# Reading the interface between a minibinder and a DUF2203 protein

The starting design is a 93-residue minibinder that lays its strands and loops against the helices and an adjoining strand and loop of a DUF2203 domain-containing protein from Actinomycetota.

Target: MFTLAEARSELTTLLPVLDEIVRLRADAAELAVGGSSLGGLPEFKAAQARLDELMETVQKTGAELKGFAPLLVDFPSEMDGVPVLLCWLEGDRELTWYHRADLGFAGRRPL

Starting design: MRYRNGVMFKQDDDDPDKLDALAILADTGDVYEGEVDKDDIKNGPAESLTLELEDEDGNEVDITFKNAVVFIFKPDGETTAVLVAAEITIRPR

Predicted structure:
């Protein structure tokens, strides 16, 4: 469970990890689809293992990975006794959205 | 950014042979969900893969992912696999 301040601090720490996920997602996909000069099966397996490792790093903070493409990370929180998720979507520079845990992503509201 | 559309798959709580699929479109935020056979989701590249999903209103759609890749992960995490694709096409059923 995160306060808003804790989630914002954790996001700052996680941004390099999230940026690497986004970059590697694209590079590994191009390697696999295009038969790229970046290599073959060993390089794909290494990228896959690295992605798994990065996703685990995110999860170990207590944040929840809710989408991979686009990358979507939720921080479990509470507002006035109501469970909420503080939402980061790929491209966001800071944590600016939330939704009630019982309403899902479609119920997002600005913070 | 490239490969911004895809699917997250997680193990279905009730059926060991099924994965629960979730797709959120990067440009619109539209959400699609469904169950897929685990055997249909293979690690590595897929020239074309079509999933039968539902939108938030329960309307059935076919989403075709072209020039896609699937990454299958260790079973000790929450996410079993992800798919990312260069192109998607959505067609109502």
């Amino acid at each position: 469970m995160f306060t808003l301040a804790e989630a914002r601090s954790e996001l700052t720490t996680l941004l390099p990890v999230l940026d690497e996920i986004v970059r590697l997602r694209a590079d590994a996909a191009e390697l696999a689809v295009g038969g790229s000069s970046l290599g073959g099966l060993p390089e794909f397996k290494a990228a896959q293992a690295r992605l798994d490792e990065l996703m685990e790093t995110v999860q170990k903070t207590g944040a929840e990975l809710k989408g991979f493409a686009p990358l979507l990370v939720d921080f479990p929180s509470e507002m006035d006794g109501v469970p909420v998720l503080l939402c980061w979507l790929e491209g966001d520079r800071e944590l600016t959205w939330y939704h009630r845990a019982d309403l899902g992503f479609a119920g997002r509201r600005p913070l | 950014m490239r490969y911004r559309n895809g699917v997250m798959f997680k193990q279905d709580d009730d059926d060991p042979d099924k994965l629960d699929a979730l797709a959120i479109l990067a440009d619109t935020g539209d959400v699609y969900e469904g169950e897929v056979d685990k055997d249909d989701i293979k690690n590595g590249p897929a020239e074309s893969l079509t999933l039968e999903l539902e939108d938030e209103d329960g309307n059935e759609v076919d989403i075709t992912f072209k020039n896609a890749v699937v990454f299958i992960f260790k079973p000790d995490g929450e996410t079993t696999a992800v798919l990312v694709a260069a192109e998607i096409t959505i067609r109502p059923r």

Binder V69, F71 and F73 cover a largely hydrophobic helical surface that includes target A32, F44, L51 and M55. Binder G6 makes a backbone-to-backbone hydrogen bond with target A69, while binder M8 lies along target L65 to F68. All structures and binding changes here are computed predictions, not experimental observations. Each mutant is built from, and compared with, the best design so far, called the incumbent.

## 1. Y3M/V84M

The modelled interface deteriorates with Y3M/V84M. Binder Y3 contacts target A26, A29 and E30 and hydrogen-bonds to R25 through the backbone; methionine keeps only A29. Binder M84 trades target A69 for A29. Either swap could be responsible, and neither is kept.

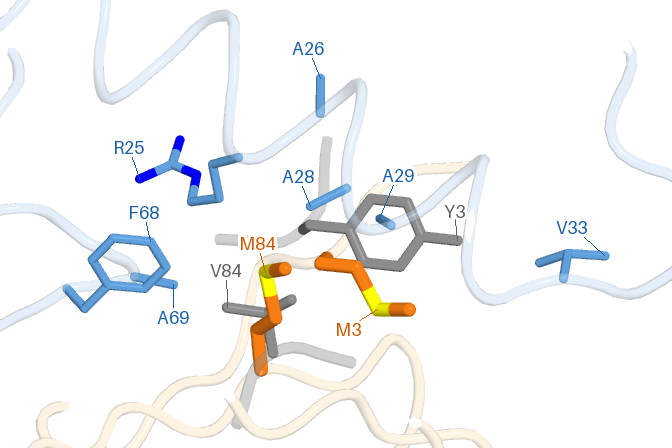
Y3M and V84M near target R25, A29, F68 and A69, with old side chains gray, new ones orange and target residues blue. In every panel, a dashed line is a polar contact in that particular model; some don't hold up in repeat predictions, and the text doesn't count them.

## 2. Y3H/N67W

Y3H/N67W is predicted to be tolerated, leaving the incumbent in place. Histidine holds none of the tyrosine's contacts, and tryptophan only grazes target V33, against which the asparagine rested. The contacts don't explain why these losses cost so little.

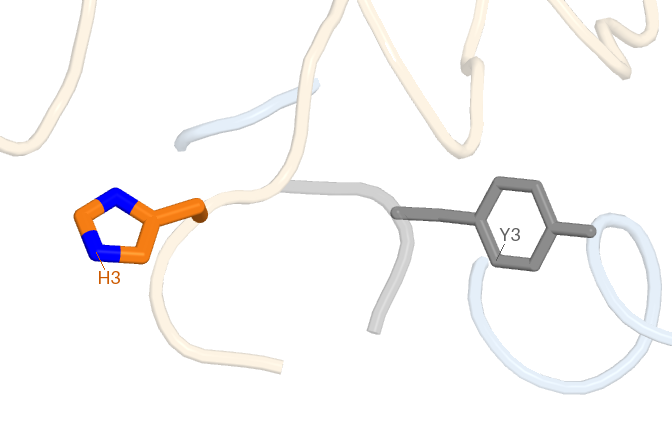
Y3H, with the old binder laid onto the new pose and no target residue close enough to draw.

## 3. R2L

Predicted binding is weaker with R2L. Arginine forms a salt bridge with target E30, whereas leucine finds no lasting partner. Losing the charge pair may contribute, as may leaving a greasy leucine exposed.

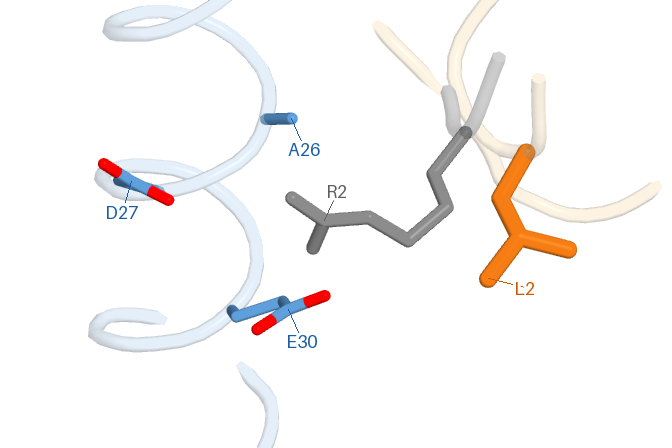
R2L beside target A26, D27 and E30.

## 4. A26M/F71Y

The A26M/F71Y mutant is expected to be a weaker binder. Methionine touches target P70, as alanine did. Tyrosine gains target F68 and a hydrogen bond to the A29 backbone but leaves Q48. Burying a hydroxyl may cost more than that bond returns, though its effect can't be separated from the methionine's.

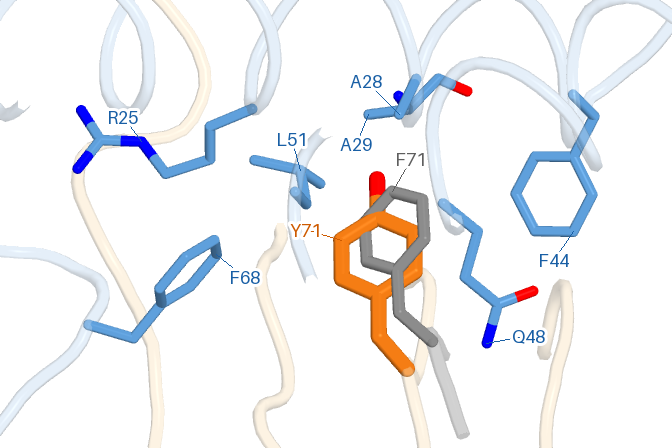
F71Y among target A28, A29, F44, Q48, L51 and F68.

## 5. R4M/E78H

With R4M/E78H, predicted binding is essentially unchanged, and the pair isn't adopted. Binder position 4 exchanges its salt bridge to target E90 for packing against A29, and position 78 loses a faint contact with target Q59. That salt bridge appears replaceable.

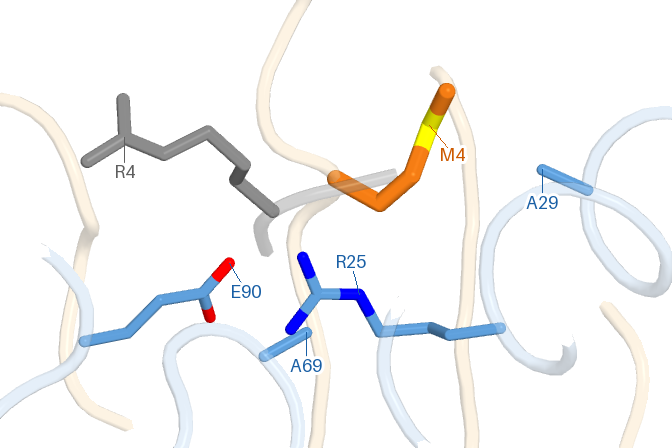
R4M with target R25, A29, A69 and E90.

## 6. Y3W/M8S

Y3W/M8S is predicted to bind worse. Tryptophan retains the tyrosine's contacts, adding target V33 and a hydrogen bond to E30. Serine hydrogen-bonds to the target F68 backbone but gives up methionine's packing along L65 to F68. That lost coverage is the likelier cause, although neither swap is tested alone.

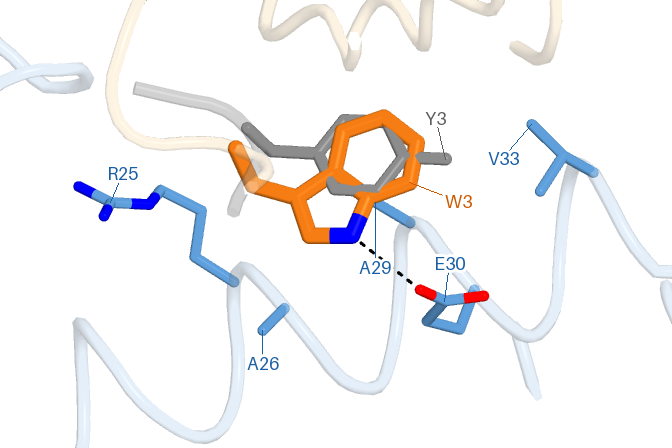
Y3W against target R25, A26, A29, E30 and V33.

## 7. G6W/V31M

G6W/V31M is predicted to be severely damaging. In the incumbent, binder G6 pairs with target A69 and binder V31 just brushes target F105. The mutant can't be placed reliably on the target, so its contacts are unknown.

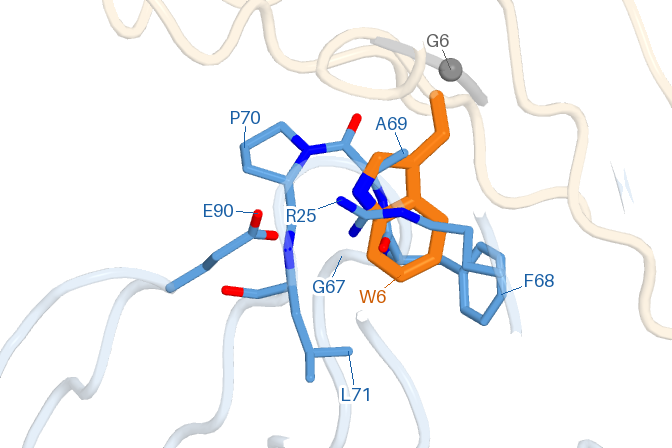
G6W, with the mutant laid onto the earlier pose, near target F68, A69 and P70.

## 8. G6L

G6L is expected to be a much weaker binder. The glycine's backbone pairing with target A69 gives way to an uncertain binding arrangement. Where two backbones approach this closely, there is probably no room for leucine.

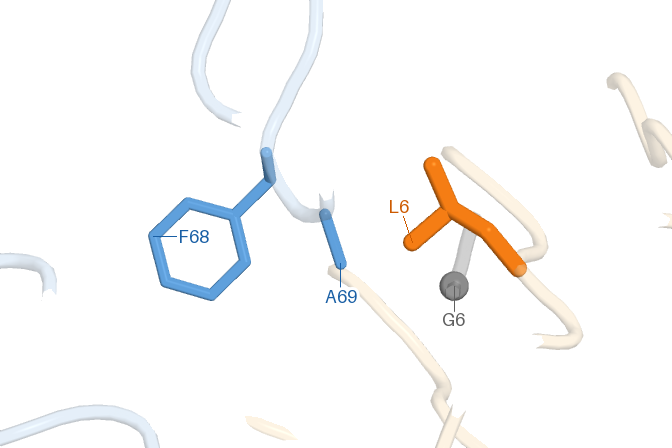
G6L next to target F68 and A69.

## 9. M8W

M8W is predicted to be damaging. Tryptophan keeps methionine's contacts with target L65 to F68 and reaches target M55, which binder T79 now leaves. The contacts give no clear reason, but a flexible methionine may fit this stretch better than a rigid ring.

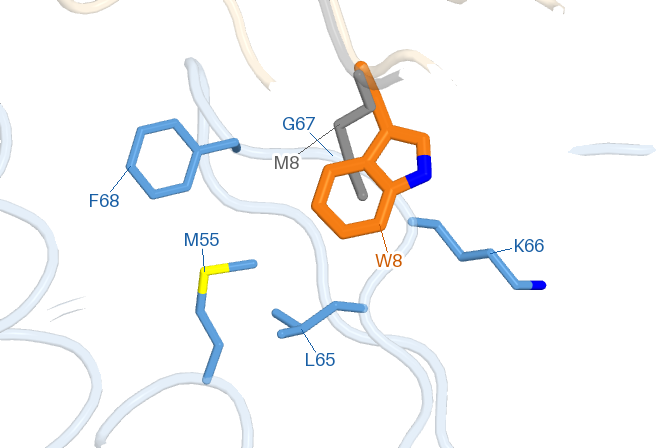
M8W alongside target M55 and L65 to F68.

## 10. G6W

Predicted binding is far weaker with G6W alone. Again, no trustworthy arrangement replaces the pairing with target A69. This swap is therefore enough to account for mutant 7 without V31M, presumably through crowding.

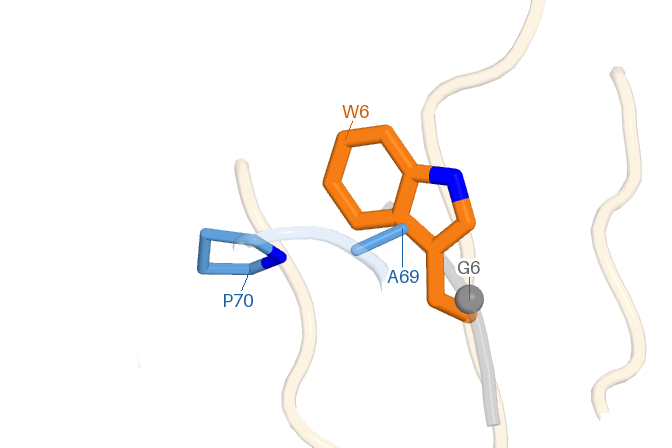
G6W beside target A69 and P70.

## 11. V69W/F73N

V69W/F73N makes the modelled interface deteriorate. Tryptophan keeps target A32 and F44 but loses A29, and asparagine abandons the phenylalanine's hold on target L51, D52 and M55. Binder N43 also loses its hydrogen bond to target Q48. A small polar residue seems ill suited to covering leucine and methionine, though the tryptophan may share the blame.

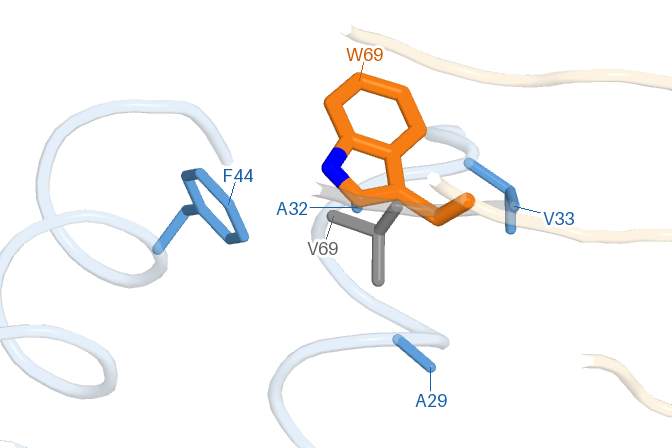
V69W among target A29, A32, V33 and F44.

## 12. R2Y/F71L

R2Y/F71L is predicted to bind about as well as the incumbent, which stays. Leucine keeps target A28 and F44, trading Q48 and L51 for F68, so another hydrophobic residue seems workable here. Tyrosine loses the salt bridge to target E30, suggesting either that F71L compensates or that this loss doesn't fully explain R2L.

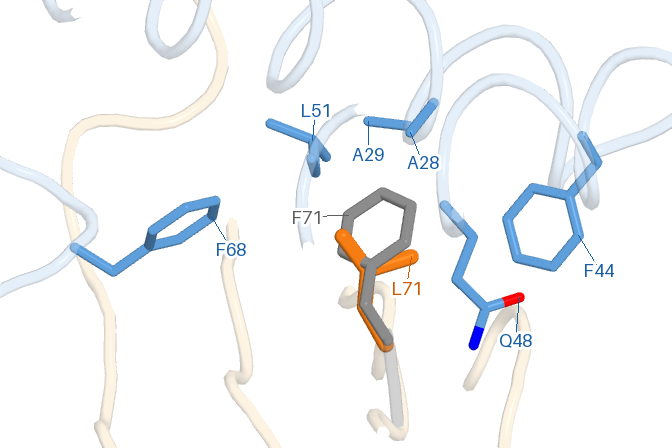
F71L with target A28, F44, Q48, L51 and F68.

## 13. L25D/A26L

L25D/A26L is expected to give a weaker binder. Binder L26 keeps target P70 and adds L89, while binder D25 loses a slight contact with target P70. A charge in a formerly hydrophobic strand position could be costly, as could extra bulk at position 26.

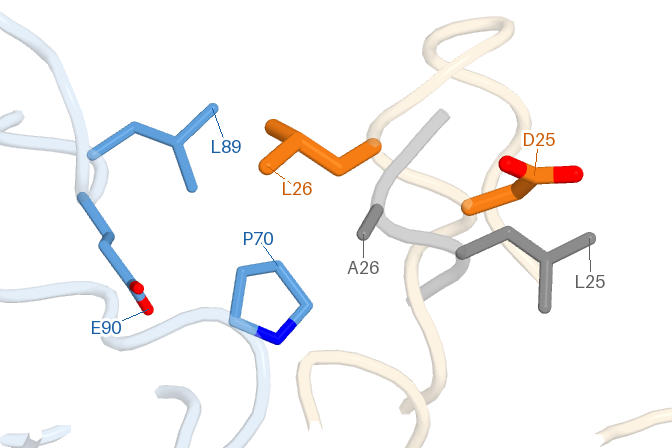
L25D and A26L near target P70, L89 and E90.

## 14. A26S

A26S is predicted to be tolerated, but it isn't carried forward. Serine touches target P70 more lightly than alanine does, and binder I24 now rests against that proline. Small residues may suit position 26, although the larger ones were tried only alongside other swaps.

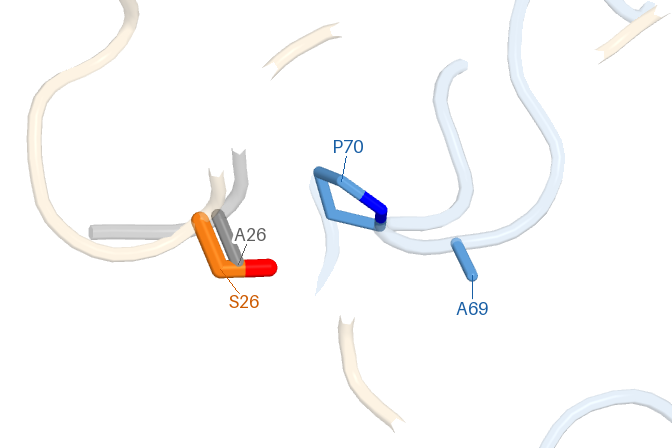
A26S beside target A69 and P70.

## 15. G6P

The modelled interface deteriorates sharply with G6P, and no dependable placement emerges. Proline lacks an amide hydrogen and restricts the backbone, so it probably can't reproduce glycine's pairing with target A69.

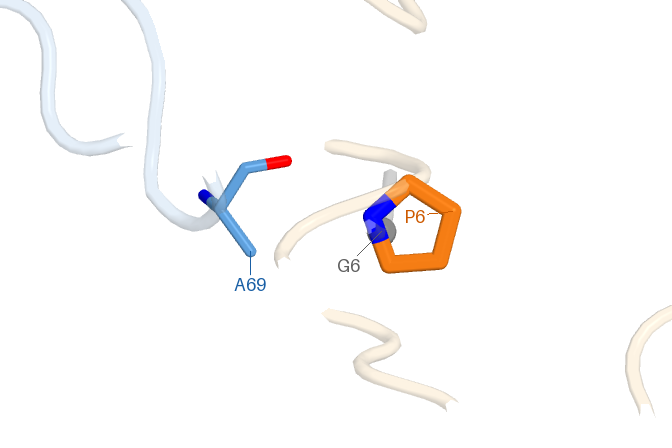
G6P near target A69, with the mutant laid onto the earlier pose.

## 16. P75Q

P75Q is predicted to be advantageous and becomes the incumbent. Proline has no stable target contact, and glutamine only skims target E56. Elsewhere, binder K10 gains a hydrogen bond to the target L65 backbone, binder E56 meets target A106, and binder F73 reaches target Q48, while binder T79 leaves target M55. The benefit looks indirect: removing proline may let the strand carrying binder F71 and F73 settle better.

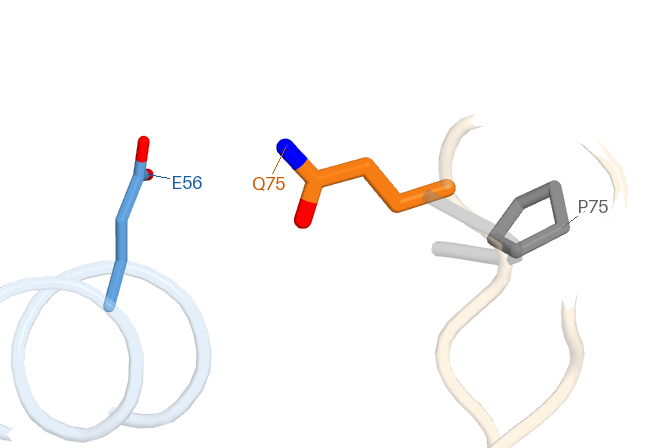
P75Q next to target E56.

## 17. L22F/P45I

Adding L22F/P45I to P75Q makes predicted binding stronger, and both swaps are kept. Where leucine scarcely reached target K66, phenylalanine lies against K66 and L72. Binder P45 has no persistent contact in the P75Q design, whereas isoleucine meets target A32 and L38. Both plausibly extend hydrophobic coverage, but neither can be credited alone.

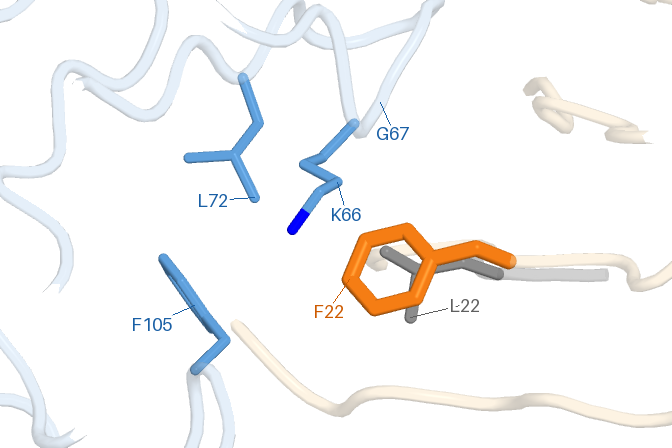
L22F among target K66, G67, L72 and F105.

## 18. R4W/V84Y

R4W/V84Y is predicted to bind worse than the new incumbent. Binder position 4 makes only glancing contacts before and after. Tyrosine at 84 hydrogen-bonds to the target R25 backbone and trades A29 for A69, while binder Y3 loses its bond to target R25 and its packing against A26 and E30. The added bulk may displace that binder loop.

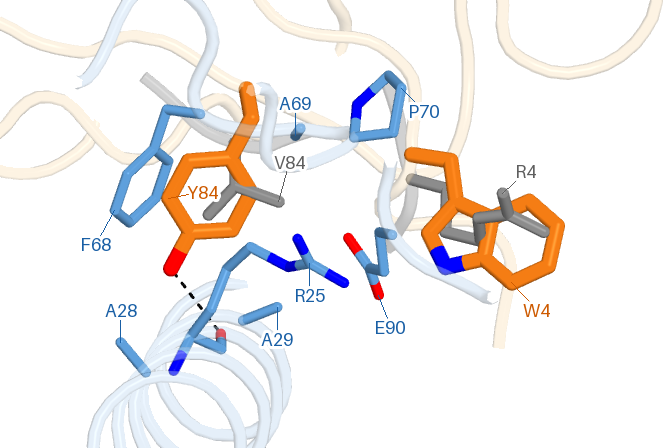
R4W and V84Y near target R25, A29, F68, A69 and P70.

## 19. N43Y

Predicted binding is much weaker with N43Y. In the incumbent, asparagine sits against target F44 and hydrogen-bonds to Q48; tyrosine merely grazes F44. Binder F22 also loses target K66 and L72, suggesting that the larger ring shifts the binder as well as removing a polar contact.

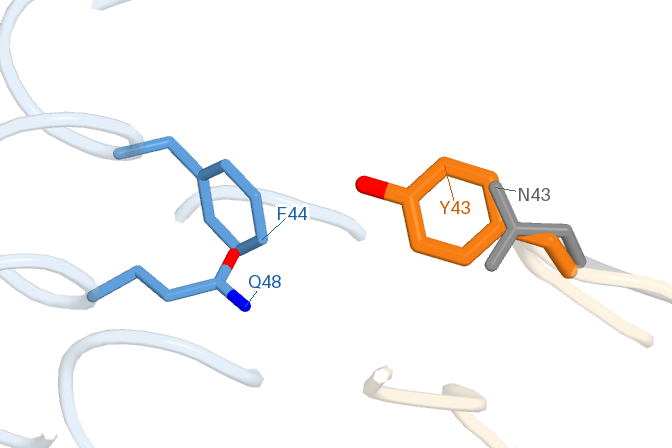
N43Y by target F44 and Q48, with the old binder laid onto the new pose.

## What this target wants

The best design carries L22F/P45I/P75Q. It is predicted to bind far better than the start, with a confidently modelled interface.

Final design: MRYRNGVMFKQDDDDPDKLDAFAILADTGDVYEGEVDKDDIKNGIAESLTLELEDEDGNEVDITFKNAVVFIFKQDGETTAVLVAAEITIRPR

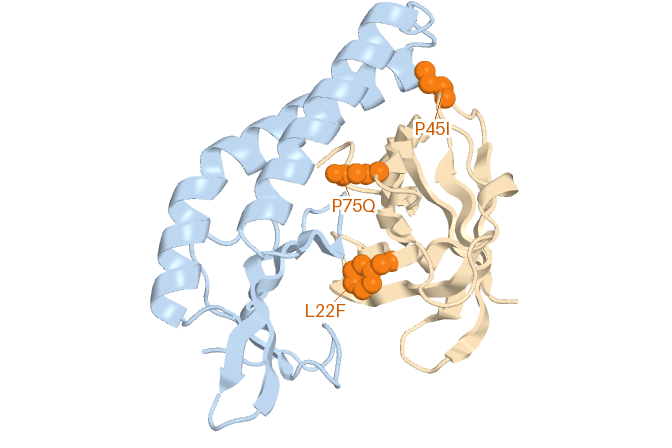
The whole final complex, target pale blue and binder pale orange, with the L22F, P45I and P75Q side chains as orange spheres.

The predictions favor hydrophobic coverage of the target's helices by binder V69, F71 and F73, with flexible M8 along target L65 to F68 and compact V84 near target R25. They favor extending that coverage with binder F22 and I45 together, and glutamine over proline at 75. Binder positions 3 and 4 appear more forgiving, while arginine at 2 and a small residue at 26 remain the safer choices.

The strongest predicted preferences are for glycine at binder position 6, pairing with the target A69 backbone, and asparagine over tyrosine at 43, bonding to target Q48. The predictions argue against bulk or proline at 6, and against assuming that a larger side chain helps simply because it touches more of the target.